# Edits to a minibinder against a Sphingomonas YCII-related protein

The target was a YCII-related domain-containing protein from an unclassified Sphingomonas.

Target sequence: MRNYFCKYIPPRPDFMDTLTAEEAGLLMDQRAWQSDLFSRNVIVACGPVLDPTGSYGMAIYSIPESHDIAAITVLDPMVQAKIGHYEHFPLLELTACSGSHAAI

Starting binder sequence: MTAEEVVEMMLDEVRALVDSGDDSPRTRAEIRYRLHIIRVLLRNHFDEEEAEEVMREVERILQ

Modelled complex:
């Protein structure tokens, strides 16, 4: 297994404050797609990152080393609609507490 | 889909999440996420009266 830090980068810095109806619908599709991956232990953690230079979505993936991370993230409904893009970074290691304690 | 249709769909999802009785951090996050998107759509695509009507429905769902 290999872990990846993946960033979904929206098409503009104020994306979450300027959503069109189409973009809002695609965000819900993206959320459902991510929830399915989370239920399958493909995504082990995810959430929006409030970066003042441009907010983005992050997710930690855990996949077999023989698998291509880009082949998974290309399936994101936002990417399929050609809205935004991904960056992928392999993690040297991952240390996490047991269970979820996030409160957002 | 129109902004009105998206808001209605998302209100239905918030209602279902609230009605589930699940008070987990994950379910609370799913509710907050949808409410943020609803507020953005109301601000940018609805007039003030329409937006107030939707927000009254949100308050009713959340009690």
């Amino acid at each position: 297994m290999r872990n990846y830090f993946c960033k979904y980068i929206p098409p503009r810095p104020d994306f979450m404050d300027t959503l069109t109806a189409e973009e809002a619908g695609l965000l819900m599709d993206q959320r459902a797609w991510q929830s399915d991956l989370f239920s399958r232990n493909v995504i082990v953690a995810c959430g929006p990152v409030l970066d003042p230079t441009g907010s983005y979505g992050m997710a930690i993936y855990s996949i077999p080393e023989s698998h291509d991370i880009a082949a998974i993230t290309v399936l994101d409904p936002m990417v399929q609609a050609k809205i935004g893009h991904y960056e992928h970074f392999p993690l040297l290691e991952l240390t996490a507490c047991s269970g979820s304690h996030a409160a957002i | 889909m129109t902004a009105e249709e998206v808001v209605e769909m998302m209100l239905d999802e918030v209602r279902a999440l609230v009605d589930s009785g699940d008070d987990s951090p994950r379910t609370r996050a799913e509710i907050r996420y949808r409410l943020h998107i609803i507020r953005v759509l109301l601000r940018n695509h609805f007039d003030e009266e329409e937006a107030e009507e939707v927000m009254r429905e949100v308050e009713r769902i959340l009690q």

All structures and binding outcomes described here were computed, and none was measured.

1. The first mutant combined V6M and M10L in the binder's first helix, where Val6 had rested against target Ala21 and Met10 against target Met28. The pair was predicted to be helpful, and this mutant became the parent sequence, the best design so far and the basis for further edits. Met6 lay over target Ala24 and Gly25, Leu10 kept the Met28 contact, and binder Pro25 newly met target Ala103. A longer side chain may cover the small alanine and glycine better, but neither edit was tested alone.

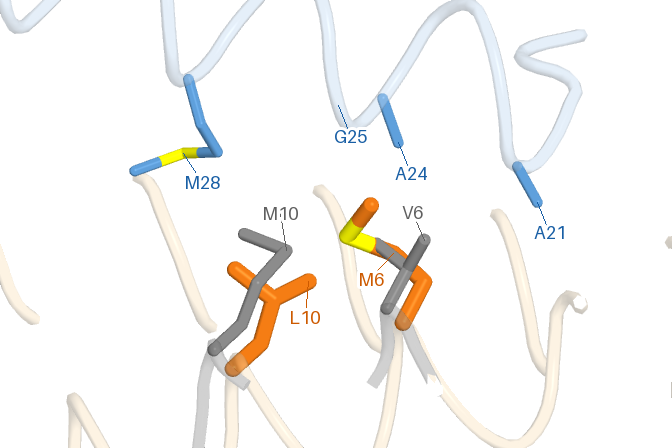
V6M and M10L near target Ala21, Ala24, Gly25 and Met28, with old side chains in gray, new ones in orange and target residues in blue. Only one of the repeated predictions is pictured each time, with dashes for its possible hydrogen bonds; the discussion ignores those that don't recur across predictions.

2. H36R, in the second helix, replaced a histidine that hydrogen-bonded to the backbone of target Met16. The mutant was expected to be a much weaker binder and was set aside. Arg36 touched Met16 and formed a salt bridge with target Asp17, but the binder adopted a different pose. In this sequence, the new charge pair may have come at the expense of the original fit.

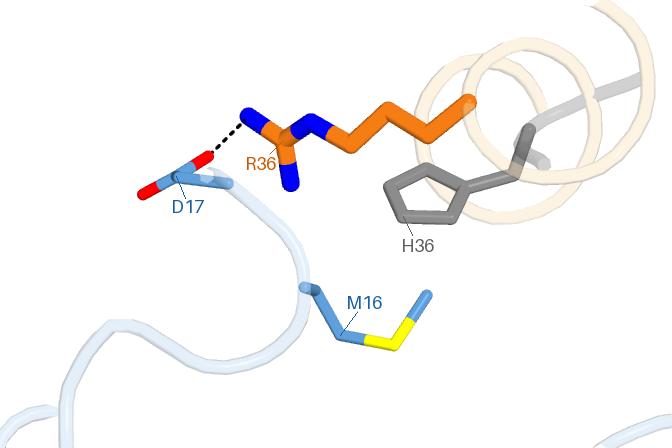
H36R beside target Met16 and Asp17.

3. P25R and R43Y were made together in the second helix. Pro25 had lain against target Ala103, and Arg43 had hydrogen-bonded to the backbone of target Asp17. The combination was predicted to be harmless but no improvement, so the parent sequence stayed. Arg25 only grazed Ala103, and Tyr43 made no lasting contact. Both original contacts seemed dispensable, although opposing effects could have canceled.

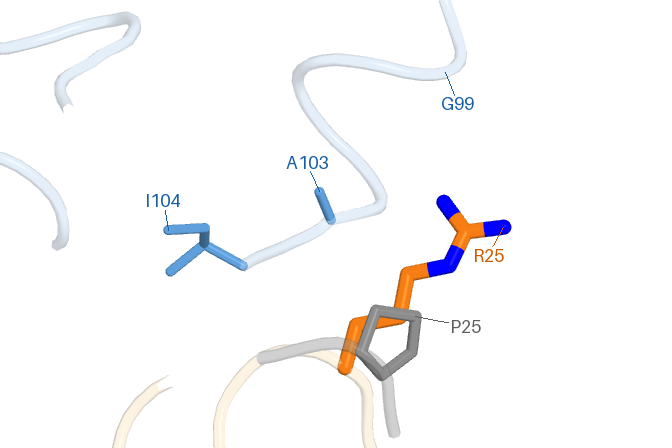
P25R with target Gly99, Ala103 and Ile104.

4. L41I altered a second-helix leucine that sat against target Ala24. This edit was computed to be strongly unfavorable and was dropped. Ile41 scarcely reached Ala24. Isoleucine is as hydrophobic as leucine but branches closer to the backbone, so the site probably depends on side-chain shape.

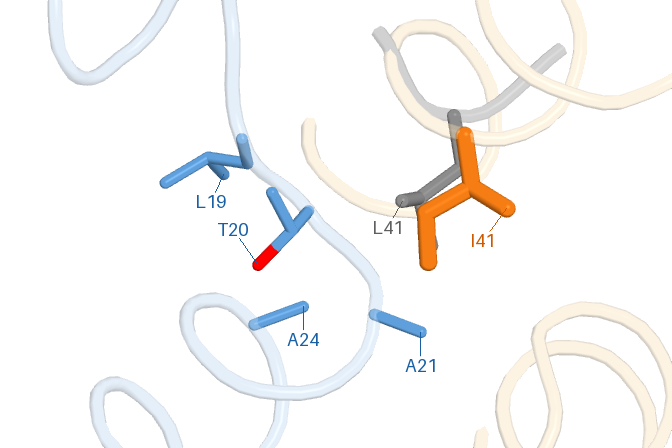
L41I among target Leu19, Thr20, Ala21 and Ala24.

5. R34V shortened a second-helix residue that leaned on target Met28. Predicted binding was essentially unchanged, and the edit was not kept. Val34 still touched Met28, suggesting that nonpolar carbons suffice here without a charge. Nearby, binder Tyr33 traded Met28 for target Met16, binder Glu13 reached Met28, and binder Met6 gained target Ala21.

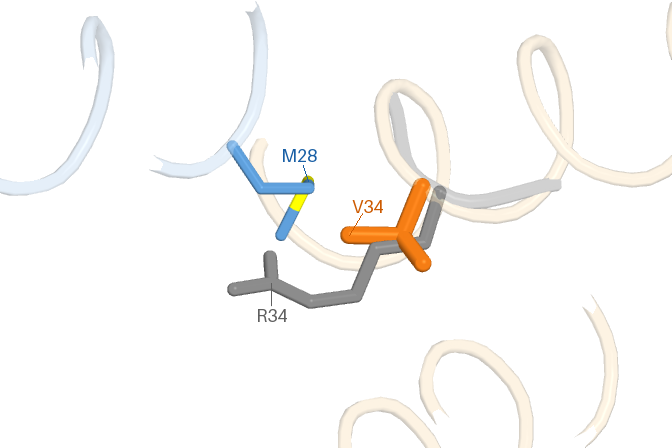
R34V next to target Met28.

6. Y33D removed a second-helix aromatic ring that lay across target Met28 and Arg31. The edit was predicted to be harmful and was not retained. Asp33 touched Arg31 and formed a salt bridge with it but left Met28. Binder Glu30 lost its own salt bridge to Arg31, and binder Pro25 lost target Ala103. In effect, the mutant appeared to swap one charge pair for another while giving up the ring's broad coverage.

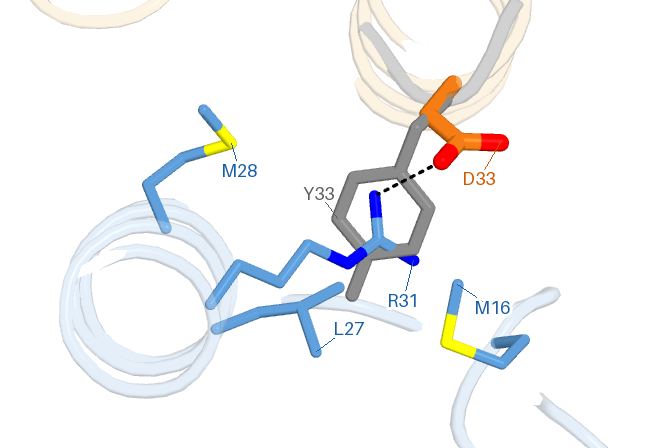
Y33D with target Met16, Leu27, Met28 and Arg31.

7. E30A and R32P were combined in the second helix. Glu30 had lain against target Arg31 and formed a salt bridge with it, while Arg32 had touched target Ile104 and hydrogen-bonded to its backbone. A weaker binder was expected, and the parent sequence was unchanged. Neither new residue held a steady contact, and binder Pro25 and Tyr33 lost target Ala103 and Met28, respectively. The missing salt bridge or a proline-disturbed helix could be responsible, and this mutant alone could not separate them.

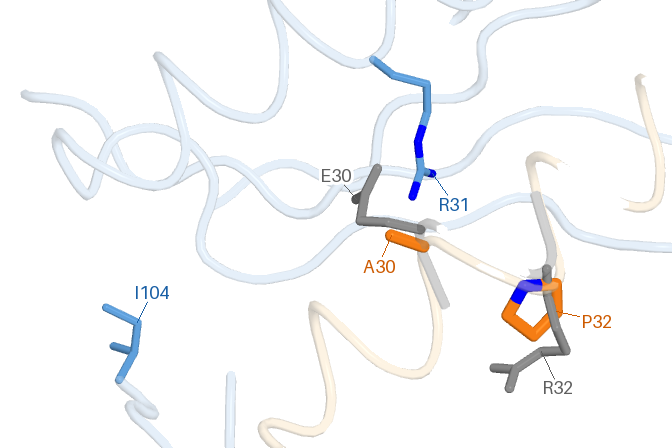
E30A and R32P with target Arg31 and Ile104.

8. R26H changed a second-helix arginine that only brushed target Ser35 and Phe38 in the parent sequence. The edit was computed to be neutral and was not adopted. His26 had no persistent contact with the target, so the arginine's glancing contacts probably contributed little.

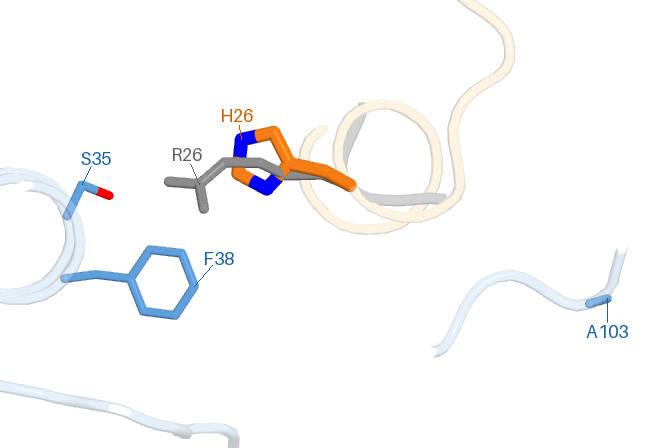
R26H near target Ser35, Phe38 and Ala103.

9. R32P was next made alone, again removing the arginine that touched target Ile104 and bonded to its backbone. It was predicted to be harmless, though without benefit, and was not carried forward. Pro32 made no steady contact, and binder Pro25 lost target Ala103, so this end of the target seemed to matter little. The result pointed to E30A, alone or in combination with the proline, as the likely cause of the loss in mutant 7.

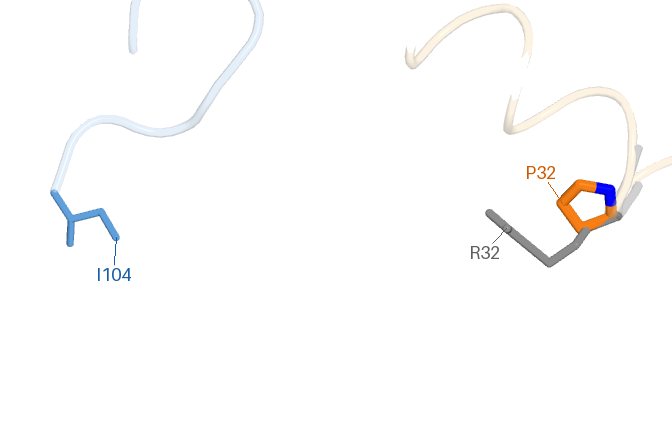
R32P beside target Ile104.

10. E59D shortened a third-helix glutamate that had no regular contact with the target. No appreciable change in binding was predicted, and the parent sequence stood. Asp59 likewise made no contact, consistent with a conservative change outside the interface.

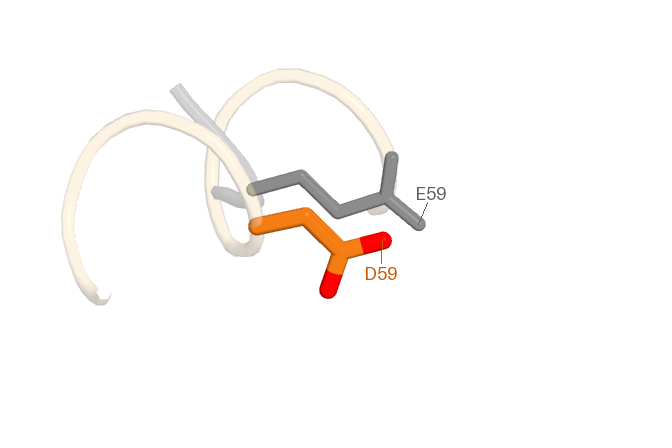
E59D, with no target residue close enough to be drawn.

11. M6L replaced the first-helix methionine that covered target Ala24 and Gly25. This mutant was expected to be a weaker binder and was discarded. Leu6 touched the same residues, so the contacts did not explain the difference. Methionine's unbranched, flexible chain may simply follow this shallow surface more closely.

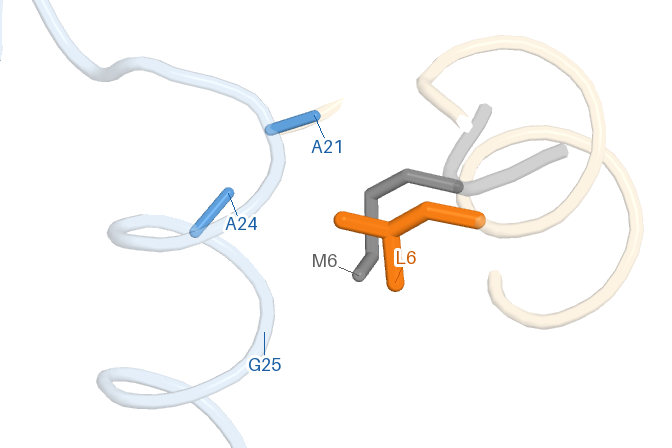
M6L over target Ala21, Ala24 and Gly25.

12. V40S put a hydroxyl at a second-helix position where valine had rested against target Asp17 and Leu19. The edit was computed to be favorable and entered the parent sequence. Ser40 kept those contacts and added hydrogen bonds to the backbone of target Met16 and Leu19, while binder Leu41 gained contact with Leu19. The target passes from helix into loop here, and a small polar side chain probably satisfied exposed backbone groups that valine could only cover.

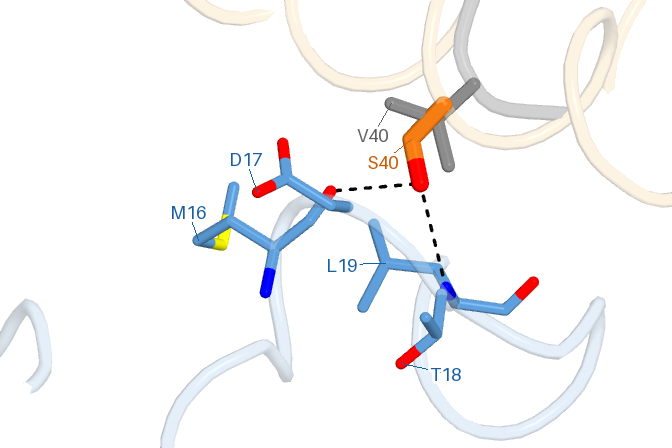
V40S with target Met16, Asp17, Thr18 and Leu19.

13. H36R was made again, now alongside Ser40, in a parent sequence whose His36 lay against target Met16. This time it was predicted to be helpful, and it was carried forward. Arg36 stayed against Met16 without the Asp17 salt bridge of mutant 2, and Ser40 gained hydrogen bonds to the backbone of target Asp17 and Thr18. The two parent sequences differed only at position 40, which suggested that serine anchored the pose well enough for arginine to refine it.

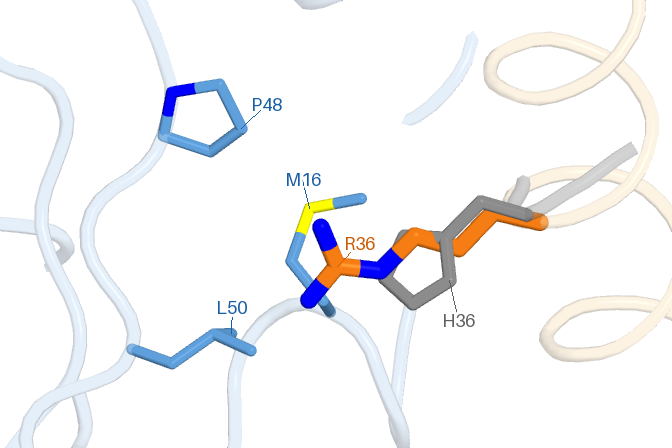
H36R with target Met16, Pro48 and Leu50.

14. H45Q replaced a second-helix histidine that hydrogen-bonded to the backbone of target Leu19. Its computed effect was negligible, and histidine was retained. Gln45 only skimmed target Leu19 and Thr20, while binder Leu41 picked up a contact with Thr20. The lost bond was apparently either minor or offset by that contact.

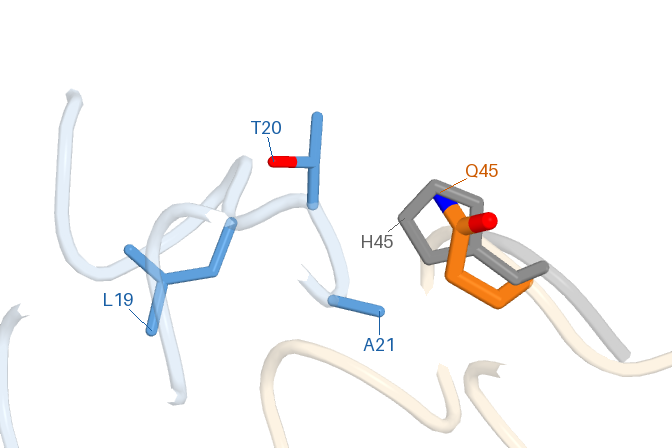
H45Q near target Leu19, Thr20 and Ala21.

15. L41Q introduced an amide where the second-helix leucine had nestled against target Leu19 and Ala24. The edit was predicted to be very harmful and was rejected. Gln41 still touched Ala24 and hydrogen-bonded to the backbone of target Leu19 and Thr20. However, binder Ser40 lost its contact with target Asp17 and its backbone bonds to Asp17 and Thr18. The new bonds presumably could not make up for the disturbed neighbor and the lost nonpolar fit. Together with L41I, this suggested that both leucine's shape and its hydrophobicity mattered.

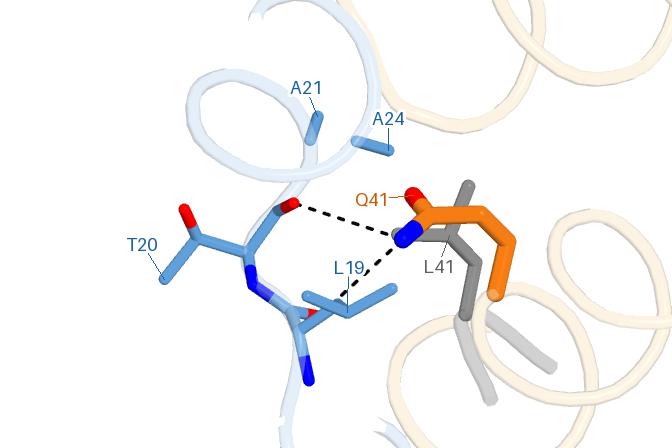
L41Q among target Leu19, Thr20, Ala21 and Ala24.

16. I37D placed a charge in the second helix where isoleucine had contacted target Leu19, Ala24, Leu27 and Met28. The mutant was expected to be a far weaker binder and was not kept. Its position on the target could not be modeled reliably, so no new contacts could be assigned. Burying a carboxylate in this nonpolar patch would probably be very costly.

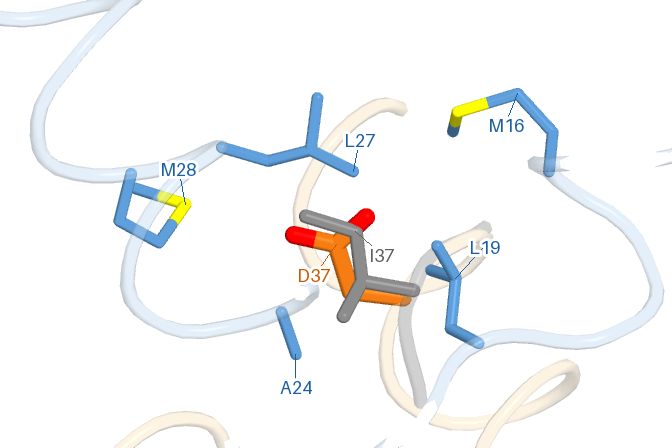
I37D, overlaid on the parent sequence's pose, with target Met16, Leu19, Ala24, Leu27 and Met28.

17. A3N enlarged a first-helix alanine that made only slight contact with target Ala21. The edit was computed to make no real difference and was left out. Asn3 lightly brushed target Thr20 and Ala21, while binder Met6 gained Ala21 and binder Leu41 gained Thr20. Position 3 seemed too peripheral to matter much.

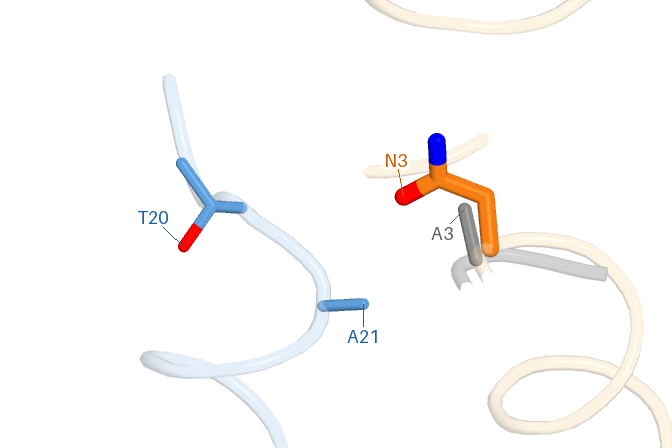
A3N near target Thr20 and Ala21.

The best design was mutant 13, which carried V6M, M10L, H36R and V40S. It was predicted to be a much stronger binder than the starting design, and its interface was modeled with confidence.

Final binder sequence: MTAEEMVEMLLDEVRALVDSGDDSPRTRAEIRYRLRIIRSLLRNHFDEEEAEEVMREVERILQ

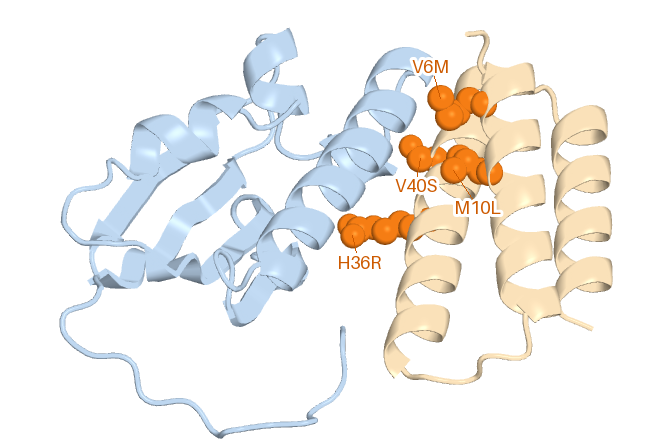
The final complex, with the target in pale blue, the binder in pale orange and side chains that differ from the start as orange spheres.

Overall, the predictions favored a close nonpolar fit to target Leu19, Ala24, Gly25, Leu27 and Met28. The binder's Ile37 and Leu41 were central to it, with methionine preferred over leucine at position 6 and Leu10 resting on Met28. Beside this patch, they favored a small hydroxyl side chain, Ser40, bonding to the target backbone from Met16 to Leu19, and they favored Arg36 against Met16 only once that serine was present. On the other side, target Arg31 appeared best served by the ring of binder Tyr33 and, less certainly, the acid of Glu30. Binder positions 3, 25, 26, 32, 34, 43, 45 and 59 tolerated the edits tried. The predictions argued against a charge at position 37, a polar or beta-branched residue at 41, and trading a well-fitted side chain for a new salt bridge or hydrogen bond.